# Shaping a minibinder against flavodoxin

The binder covers a flavodoxin surface of glycine-rich loops with exposed backbone, bordered by charged side chains and a helix offering nonpolar patches. The binder has 70 residues, forming three helices and a tail.

Target sequence: MGKALIVYFSRKGENYWNGSMKNLEKGNTEIVAEMIAELTGGELFEVKRITDYAAEYRKCVEEAKEEFQTGVRPEIKTFKESIDDYDTVFVGFPNWCGTMPMVMFTFLEHYDWSGKRIFPFCTNEGSGMGRSEDDLKKSCPGATIGKGLSIHGAEAAQSRDKVEDWVKNTRQ

Starting binder: MTLKEFLVEYYGAEEETAEKLARAYERVAEEEGLDVDDVDDSSESRDLVNYLMRQYFLRYDDELVELFFN

Predicted starting complex, target first:
Amino acid sequence: MGKALIVYFSRKGENYWNGSMKNLEKGNTEIVAEMIAELTGGELFEVKRITDYAAEYRKCVEEAKEEFQTGVRPEIKTFKESIDDYDTVFVGFPNWCGTMPMVMFTFLEHYDWSGKRIFPFCTNEGSGMGRSEDDLKKSCPGATIGKGLSIHGAEAAQSRDKVEDWVKNTRQ
Amino acid sequence: MTLKEFLVEYYGAEEETAEKLARAYERVAEEEGLDVDDVDDSSESRDLVNYLMRQYFLRYDDELVELFFN
């Protein structure tokens, strides 16, 4: 049985948190990713745009919307040299514009995911997964896309039981 | 099912959020003369819902943005 990979994008700093703005020291997606890594023994890999998104929330939203509207694949800082050693892949992201942030497409489109099992997890303030599972199927032809996990971002730190139950189901 | 029910069942949206999103996407549907009164988990319904979601983000950017980006 191969190792698990946890690949994710996460944004700290200014985020909505239960209807108000909060300055997060760690993004909600990262919190969940770390729980998954702890539960699985898997390897974490953070996707980062070559230059950081704006720290100010509204400016970041504008950047994200422009990327979504144009369909650009923004340049990212690093890629893994190989994903061959991983049979199970967890893909984590906040719900940006109803799908994955465009940087996730940059990462995913770089590799051949054939034969892998991919399990998305998504943080949001109630919007759910959006079309991200559909988009993941298109980005990763030949992979099996499992049922995703939607986590309310403000509840991420208290979601370990939910994450553990979900991870357990991915092993079936 | 209704669009609200679809968003809860298949996209994992929370009930109150799903109601807000459904109204927003139904507004786009009405503007384009599209019918979303009865959707299901078919590829056709998913394509329609995903189209409306995209059109909403292209046309409008106000109060619903905080339901995302977290």

Every structure and binding outcome here comes from computational prediction, not measurement. Each trial mutates the parent sequence, the best design so far. Residues belong to the binder unless marked as the target's.

## V65→D/L67→Y

Q: Is V65→D/L67→Y predicted to strengthen binding?

A: Yes, and it becomes the parent sequence. Tail position 65 trades packing on target V61 for salt bridges with target R58 and K65 and a backbone hydrogen bond to target Y57. Position 67 keeps its backbone bonds. Charge pairing may help, but neither mutation is tested alone.

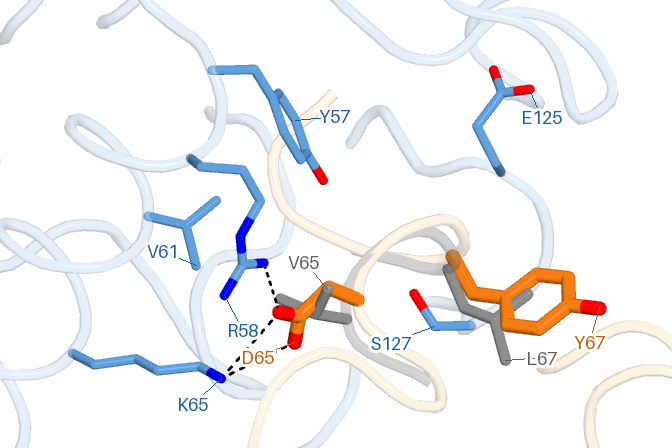
V65→D/L67→Y near target R58, K65 and E125, with old side chains gray, new ones orange and target residues blue. The close-ups each come from a single predicted structure, whose polar contacts are dashed; the description keeps to bonds found in a majority of the models.

## Y11→H/R54→H/D62→S

Q: Which should bind more tightly, Y11→H/R54→H/D62→S or the parent sequence?

A: Neither; they look equivalent, so the parent stays. H11 retains the backbone bond to target M129. H54 still touches target F68 but loses arginine's hydrogen bonds, and S62 gives up a salt bridge with target R58, apparently at little net cost.

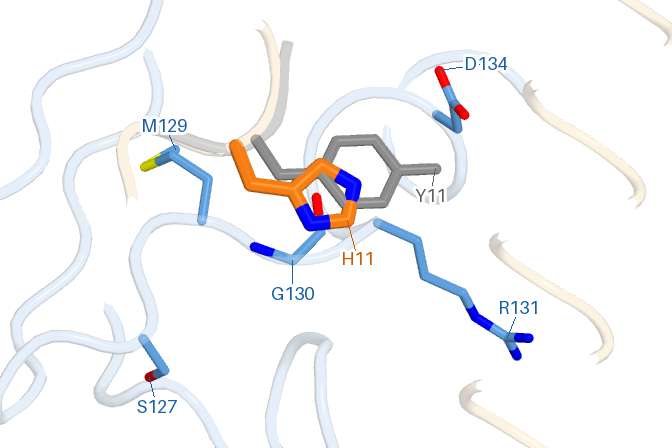
Y11→H beside target M129, G130 and R131.

## E14→P/F57→I/L58→F

Q: In what direction, if any, would E14→P/F57→I/L58→F move predicted binding?

A: Sharply downward. Loop residue E14 hydrogen-bonds to target G126 through its backbone and to target H152 through its side chain. Proline, lacking an amide hydrogen and a carboxylate, loses both, a plausible cause. I57 and F58 still touch target C97 and Q69, respectively.

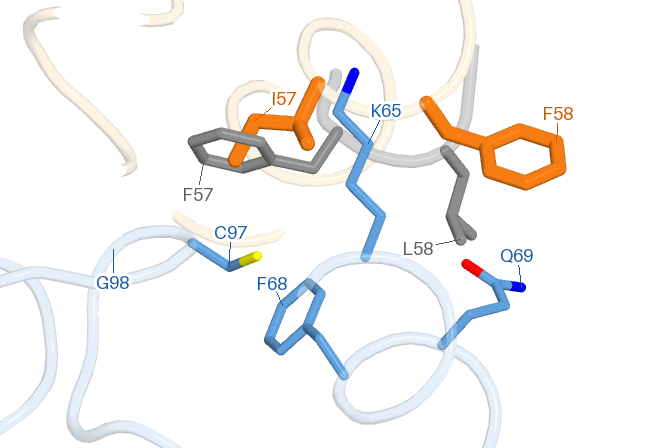
F57→I/L58→F near target K65, Q69 and C97.

## A13→I/E66→Y/Y67→E

Q: Does A13→I/E66→Y/Y67→E leave modelled binding better or worse?

A: Far worse. In the parent, A13 rests on target S127, E66 meets target Y16, and Y67's backbone bonds to target E125 and S127. The variant cannot be placed reliably, so contacts cannot identify the cause.

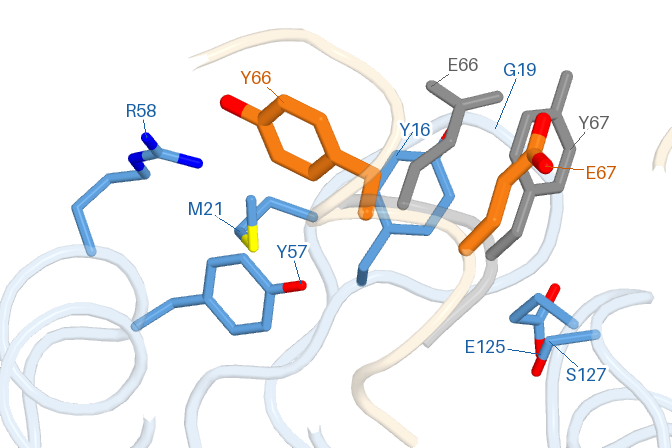
E66→Y/Y67→E with target Y16, E125 and S127.

## R54→F/L58→V

Q: Is R54→F/L58→V worth synthesizing for tighter binding?

A: Probably not; predicted binding is about unchanged. In helix 3, F54 lies against target F68 and Q69, perhaps offsetting arginine's lost hydrogen bonds to their backbones. V58 preserves leucine's contact with target Q69.

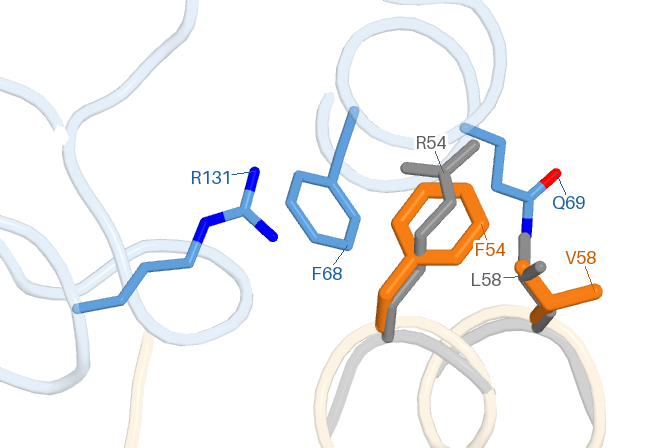
R54→F/L58→V beside target F68 and Q69.

## Y11→E/E14→D/Y67→F

Q: Could you say whether Y11→E/E14→D/Y67→F is favourable for binding?

A: It is predicted to be unfavourable. E11 gains a salt bridge with target R131, but D14, perhaps too short, loses target H152. The tail also loses backbone bonds from position 67 to target E125 and from F69 to target N95.

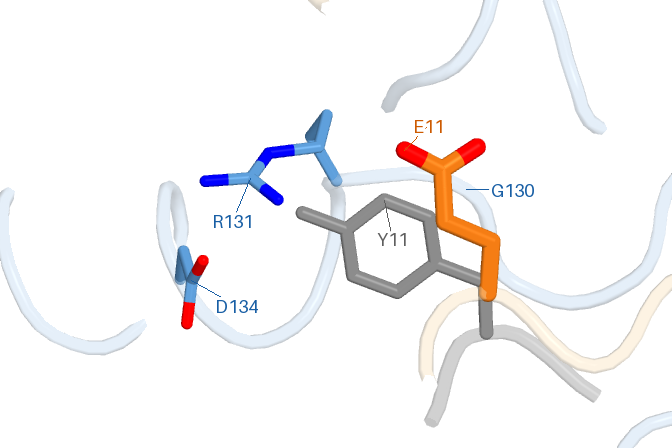
Y11→E near target G130 and R131.

## T17→V/M53→L

Q: Does T17→V/M53→L strengthen computed binding?

A: No, it stays about the same. V17 in helix 2 touches target G126 as threonine does, suggesting the hydroxyl is dispensable. L53 in helix 3 keeps methionine's contact with target G98 and also reaches target R131.

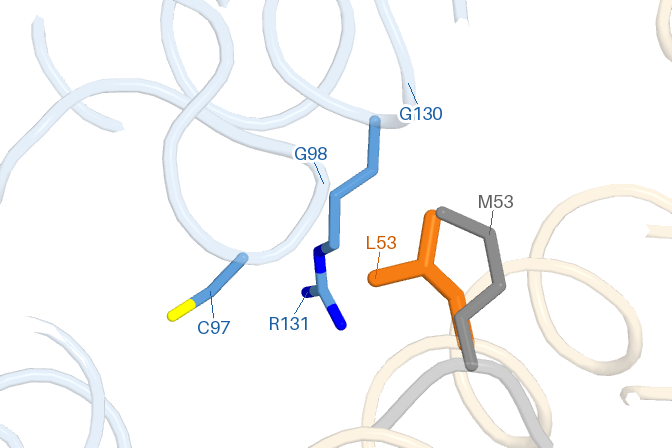
M53→L near target G98 and R131.

## E14→T/L58→N/D65→F

Q: Which is expected to bind more tightly, E14→T/L58→N/D65→F or the parent sequence?

A: The parent, by a wide margin. T14 loses target H152, N58 swaps packing for a hydrogen bond to target Q69, and F65 replaces salt bridges with packing on target V61 and K65. Removing acids that face histidine and basic residues may explain the drop.

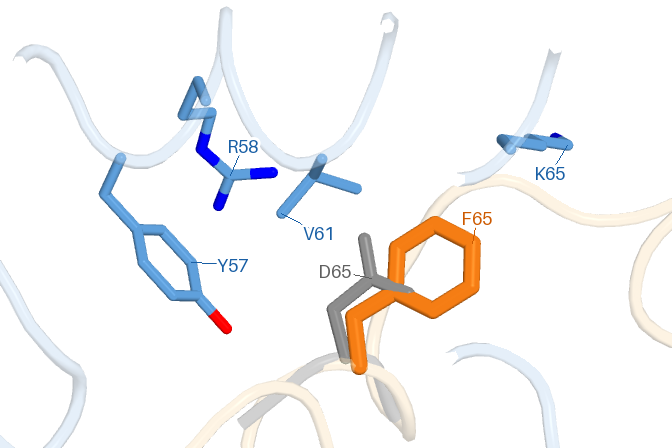
D65→F among target R58, V61 and K65.

## Y10→L/D65→S/E66→K

Q: Which way, if any, would Y10→L/D65→S/E66→K move predicted binding?

A: It stays put. Position 10 is peripheral either way, and K66 still lies on target Y16. S65 keeps the backbone bond to target Y57 without the salt bridges, suggesting those are not essential.

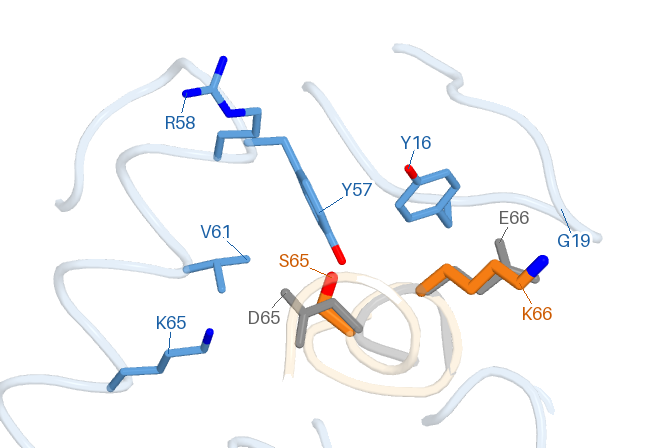
D65→S/E66→K near target Y16, Y57 and R58.

## Y11→F/D65→N

Q: Is modelled binding better or worse with Y11→F/D65→N?

A: Neither; it looks about equal. F11 holds target M129 and G130 without tyrosine's hydroxyl. N65, like serine, loses the salt bridges but keeps its bond to target Y57, so a small polar residue seems sufficient.

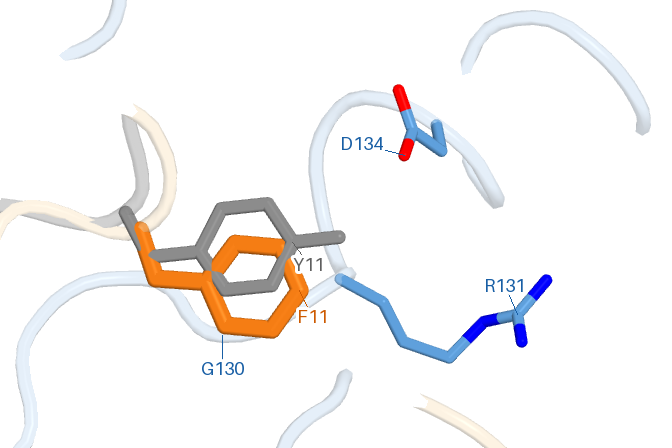
Y11→F beside target G130 and R131.

## Y11→D/M53→H/F69→S

Q: Would Y11→D/M53→H/F69→S be worth making for tighter binding?

A: Probably not; computed binding hardly moves. F69's broad packing, including on target Y57, V61 and W96, gives way to serine hydrogen bonds with the backbone of target N95 and T123. D11 pairs with target R131, and H53 bonds to target C97. These gains may offset both the missing ring and E14's lost contact with target H152.

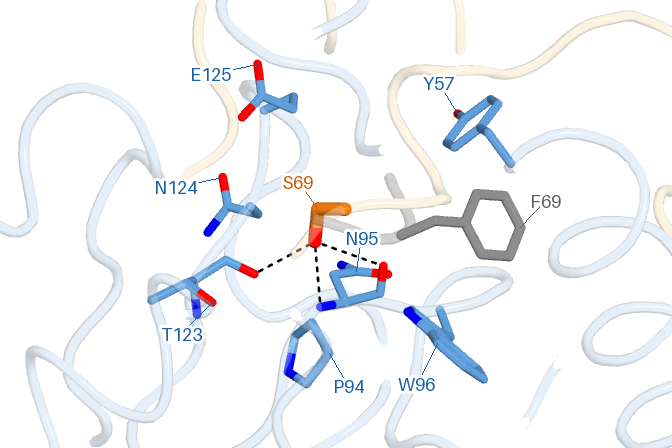
F69→S among target N95, W96 and T123.

## Y11→W/G12→Q/R54→F

Q: Is Y11→W/G12→Q/R54→F a favourable change?

A: Yes, predicted binding improves, and this becomes the parent sequence. Where glycine only grazes the surface, Q12 hydrogen-bonds to the backbone of target G148 and S150. W11 adds a bond to target G130, while F54 trades hydrogen bonds for packing. Since F54 also appears in a neutral trial, positions 11 and 12 are likelier contributors, though unproven.

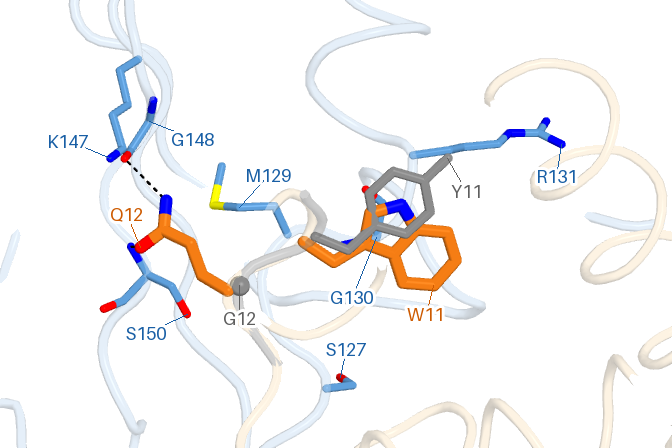
Y11→W/G12→Q near target G130, G148 and S150.

## D41→N/M53→N

Q: Is D41→N/M53→N expected to strengthen binding?

A: No, it stays about level. Loop position 41 has no lasting target contact in either form. N53 exchanges packing on target G98 and R131 for a hydrogen bond to the backbone of target C97, seemingly an even trade.

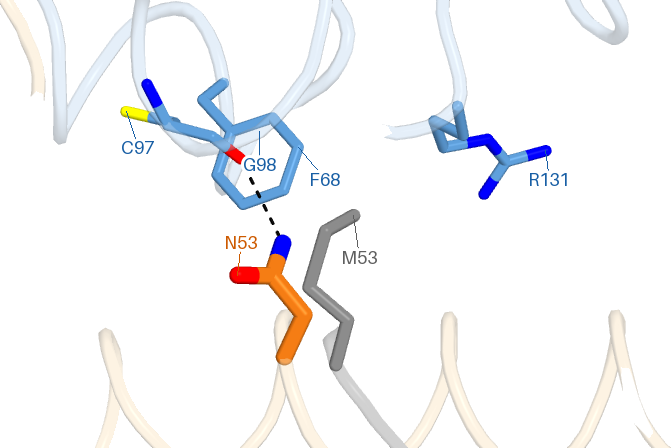
M53→N beside target C97, G98 and R131.

## A13→V/E14→A/F54→Y

Q: Between A13→V/E14→A/F54→Y and the parent sequence, which is modelled as tighter?

A: The parent. V13 still meets target S127, but Y54 loses target Q69. A14 keeps the backbone bond to target G126 while losing target H152, again hinting that glutamate's side chain matters.

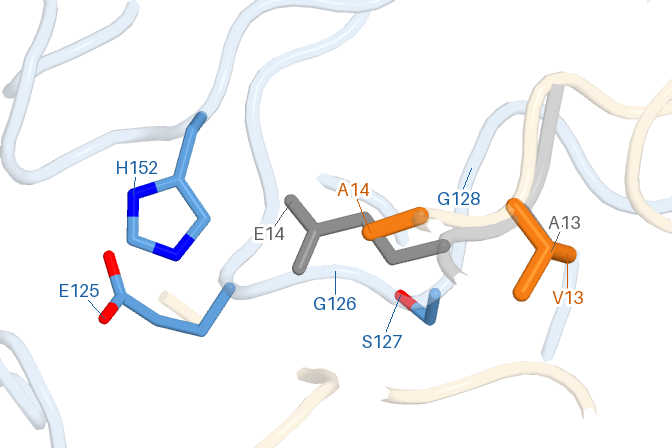
A13→V/E14→A near target G126, S127 and H152.

## E14→D/L58→F/D65→N

Q: In what direction, if any, does E14→D/L58→F/D65→N shift computed binding?

A: Downward. D14 keeps its charge but loses target H152. F58 still touches target Q69, and N65 trades salt bridges for hydrogen bonds. Because N65 is tolerated earlier, suspicion falls mainly on D14, although F58 is not cleared.

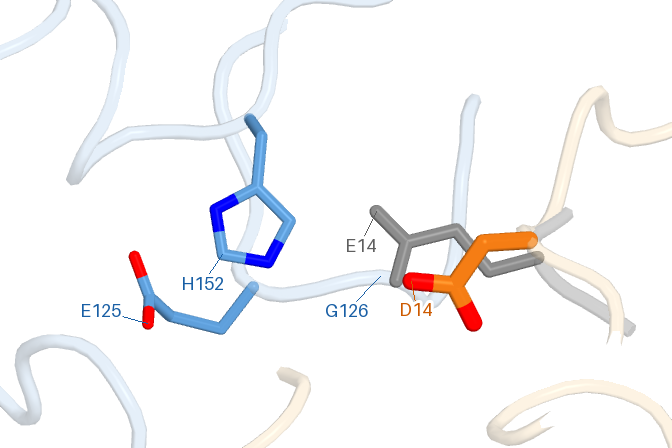
E14→D beside target G126 and H152.

## R46→K/M53→N/Y60→G

Q: Does R46→K/M53→N/Y60→G leave predicted binding better or worse?

A: Better, and the mutations are kept. K46 preserves the salt bridge with target D134, N53 gives up most of methionine's packing, and G60 replaces a disengaged tyrosine, only brushing target K65. Elsewhere, F57 gains a backbone bond to target Q69, and D62 pairs with target R58. Glycine might let the tail settle, but the mutated residues' own contacts do not explain the gain.

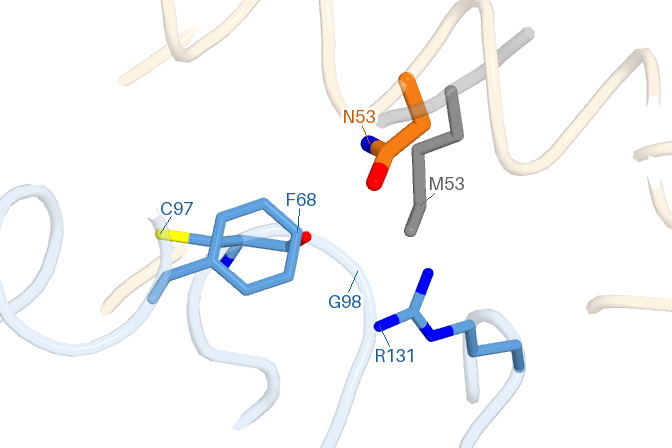
M53→N near target F68, C97 and G98.

## Y11→W/G12→Q/R46→K/M53→N/R54→F/Y60→G/V65→D/L67→Y

The best design carries these mutations and is predicted to bind far better than the start, with a confidently modelled interface.

Final binder: MTLKEFLVEYWQAEEETAEKLARAYERVAEEEGLDVDDVDDSSESKDLVNYLNFQYFLRGDDELDEYFFN

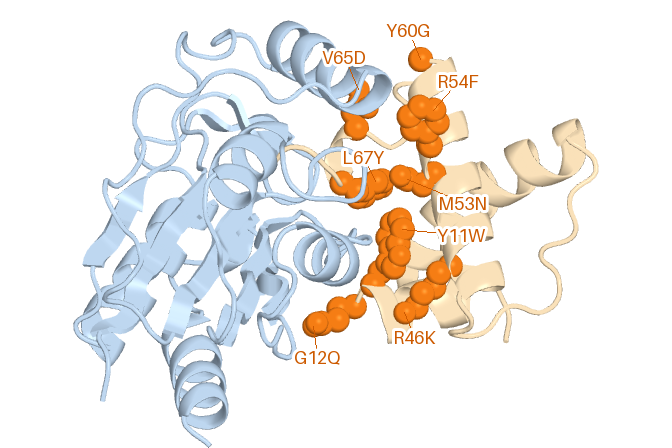
The final complex, with the target pale blue, the binder pale orange and mutated side chains as orange spheres.

The predictions favor a binder that pairs backbone with the target's loops: positions 11, 14, 67 and 69 meet target M129, G126, E125 and N95, respectively. Position 11 accepts varied side chains, and glutamine at 12 reaches further exposed backbone. Glutamate looks best at 14. Every variant replacing it fares worse, although each carries other mutations and its contact with target H152 is lost once without net penalty.

Along the target's helix, the favored design packs F54, F57, L58 and F69, though serine can stand in at 69 alongside other mutations. A basic residue at 46 complements target D134, and a small acidic or polar residue suits 65. The predictions argue against replacing E14 and, less certainly, against phenylalanine at 58 or 65, enlarging A13, or exchanging Y67.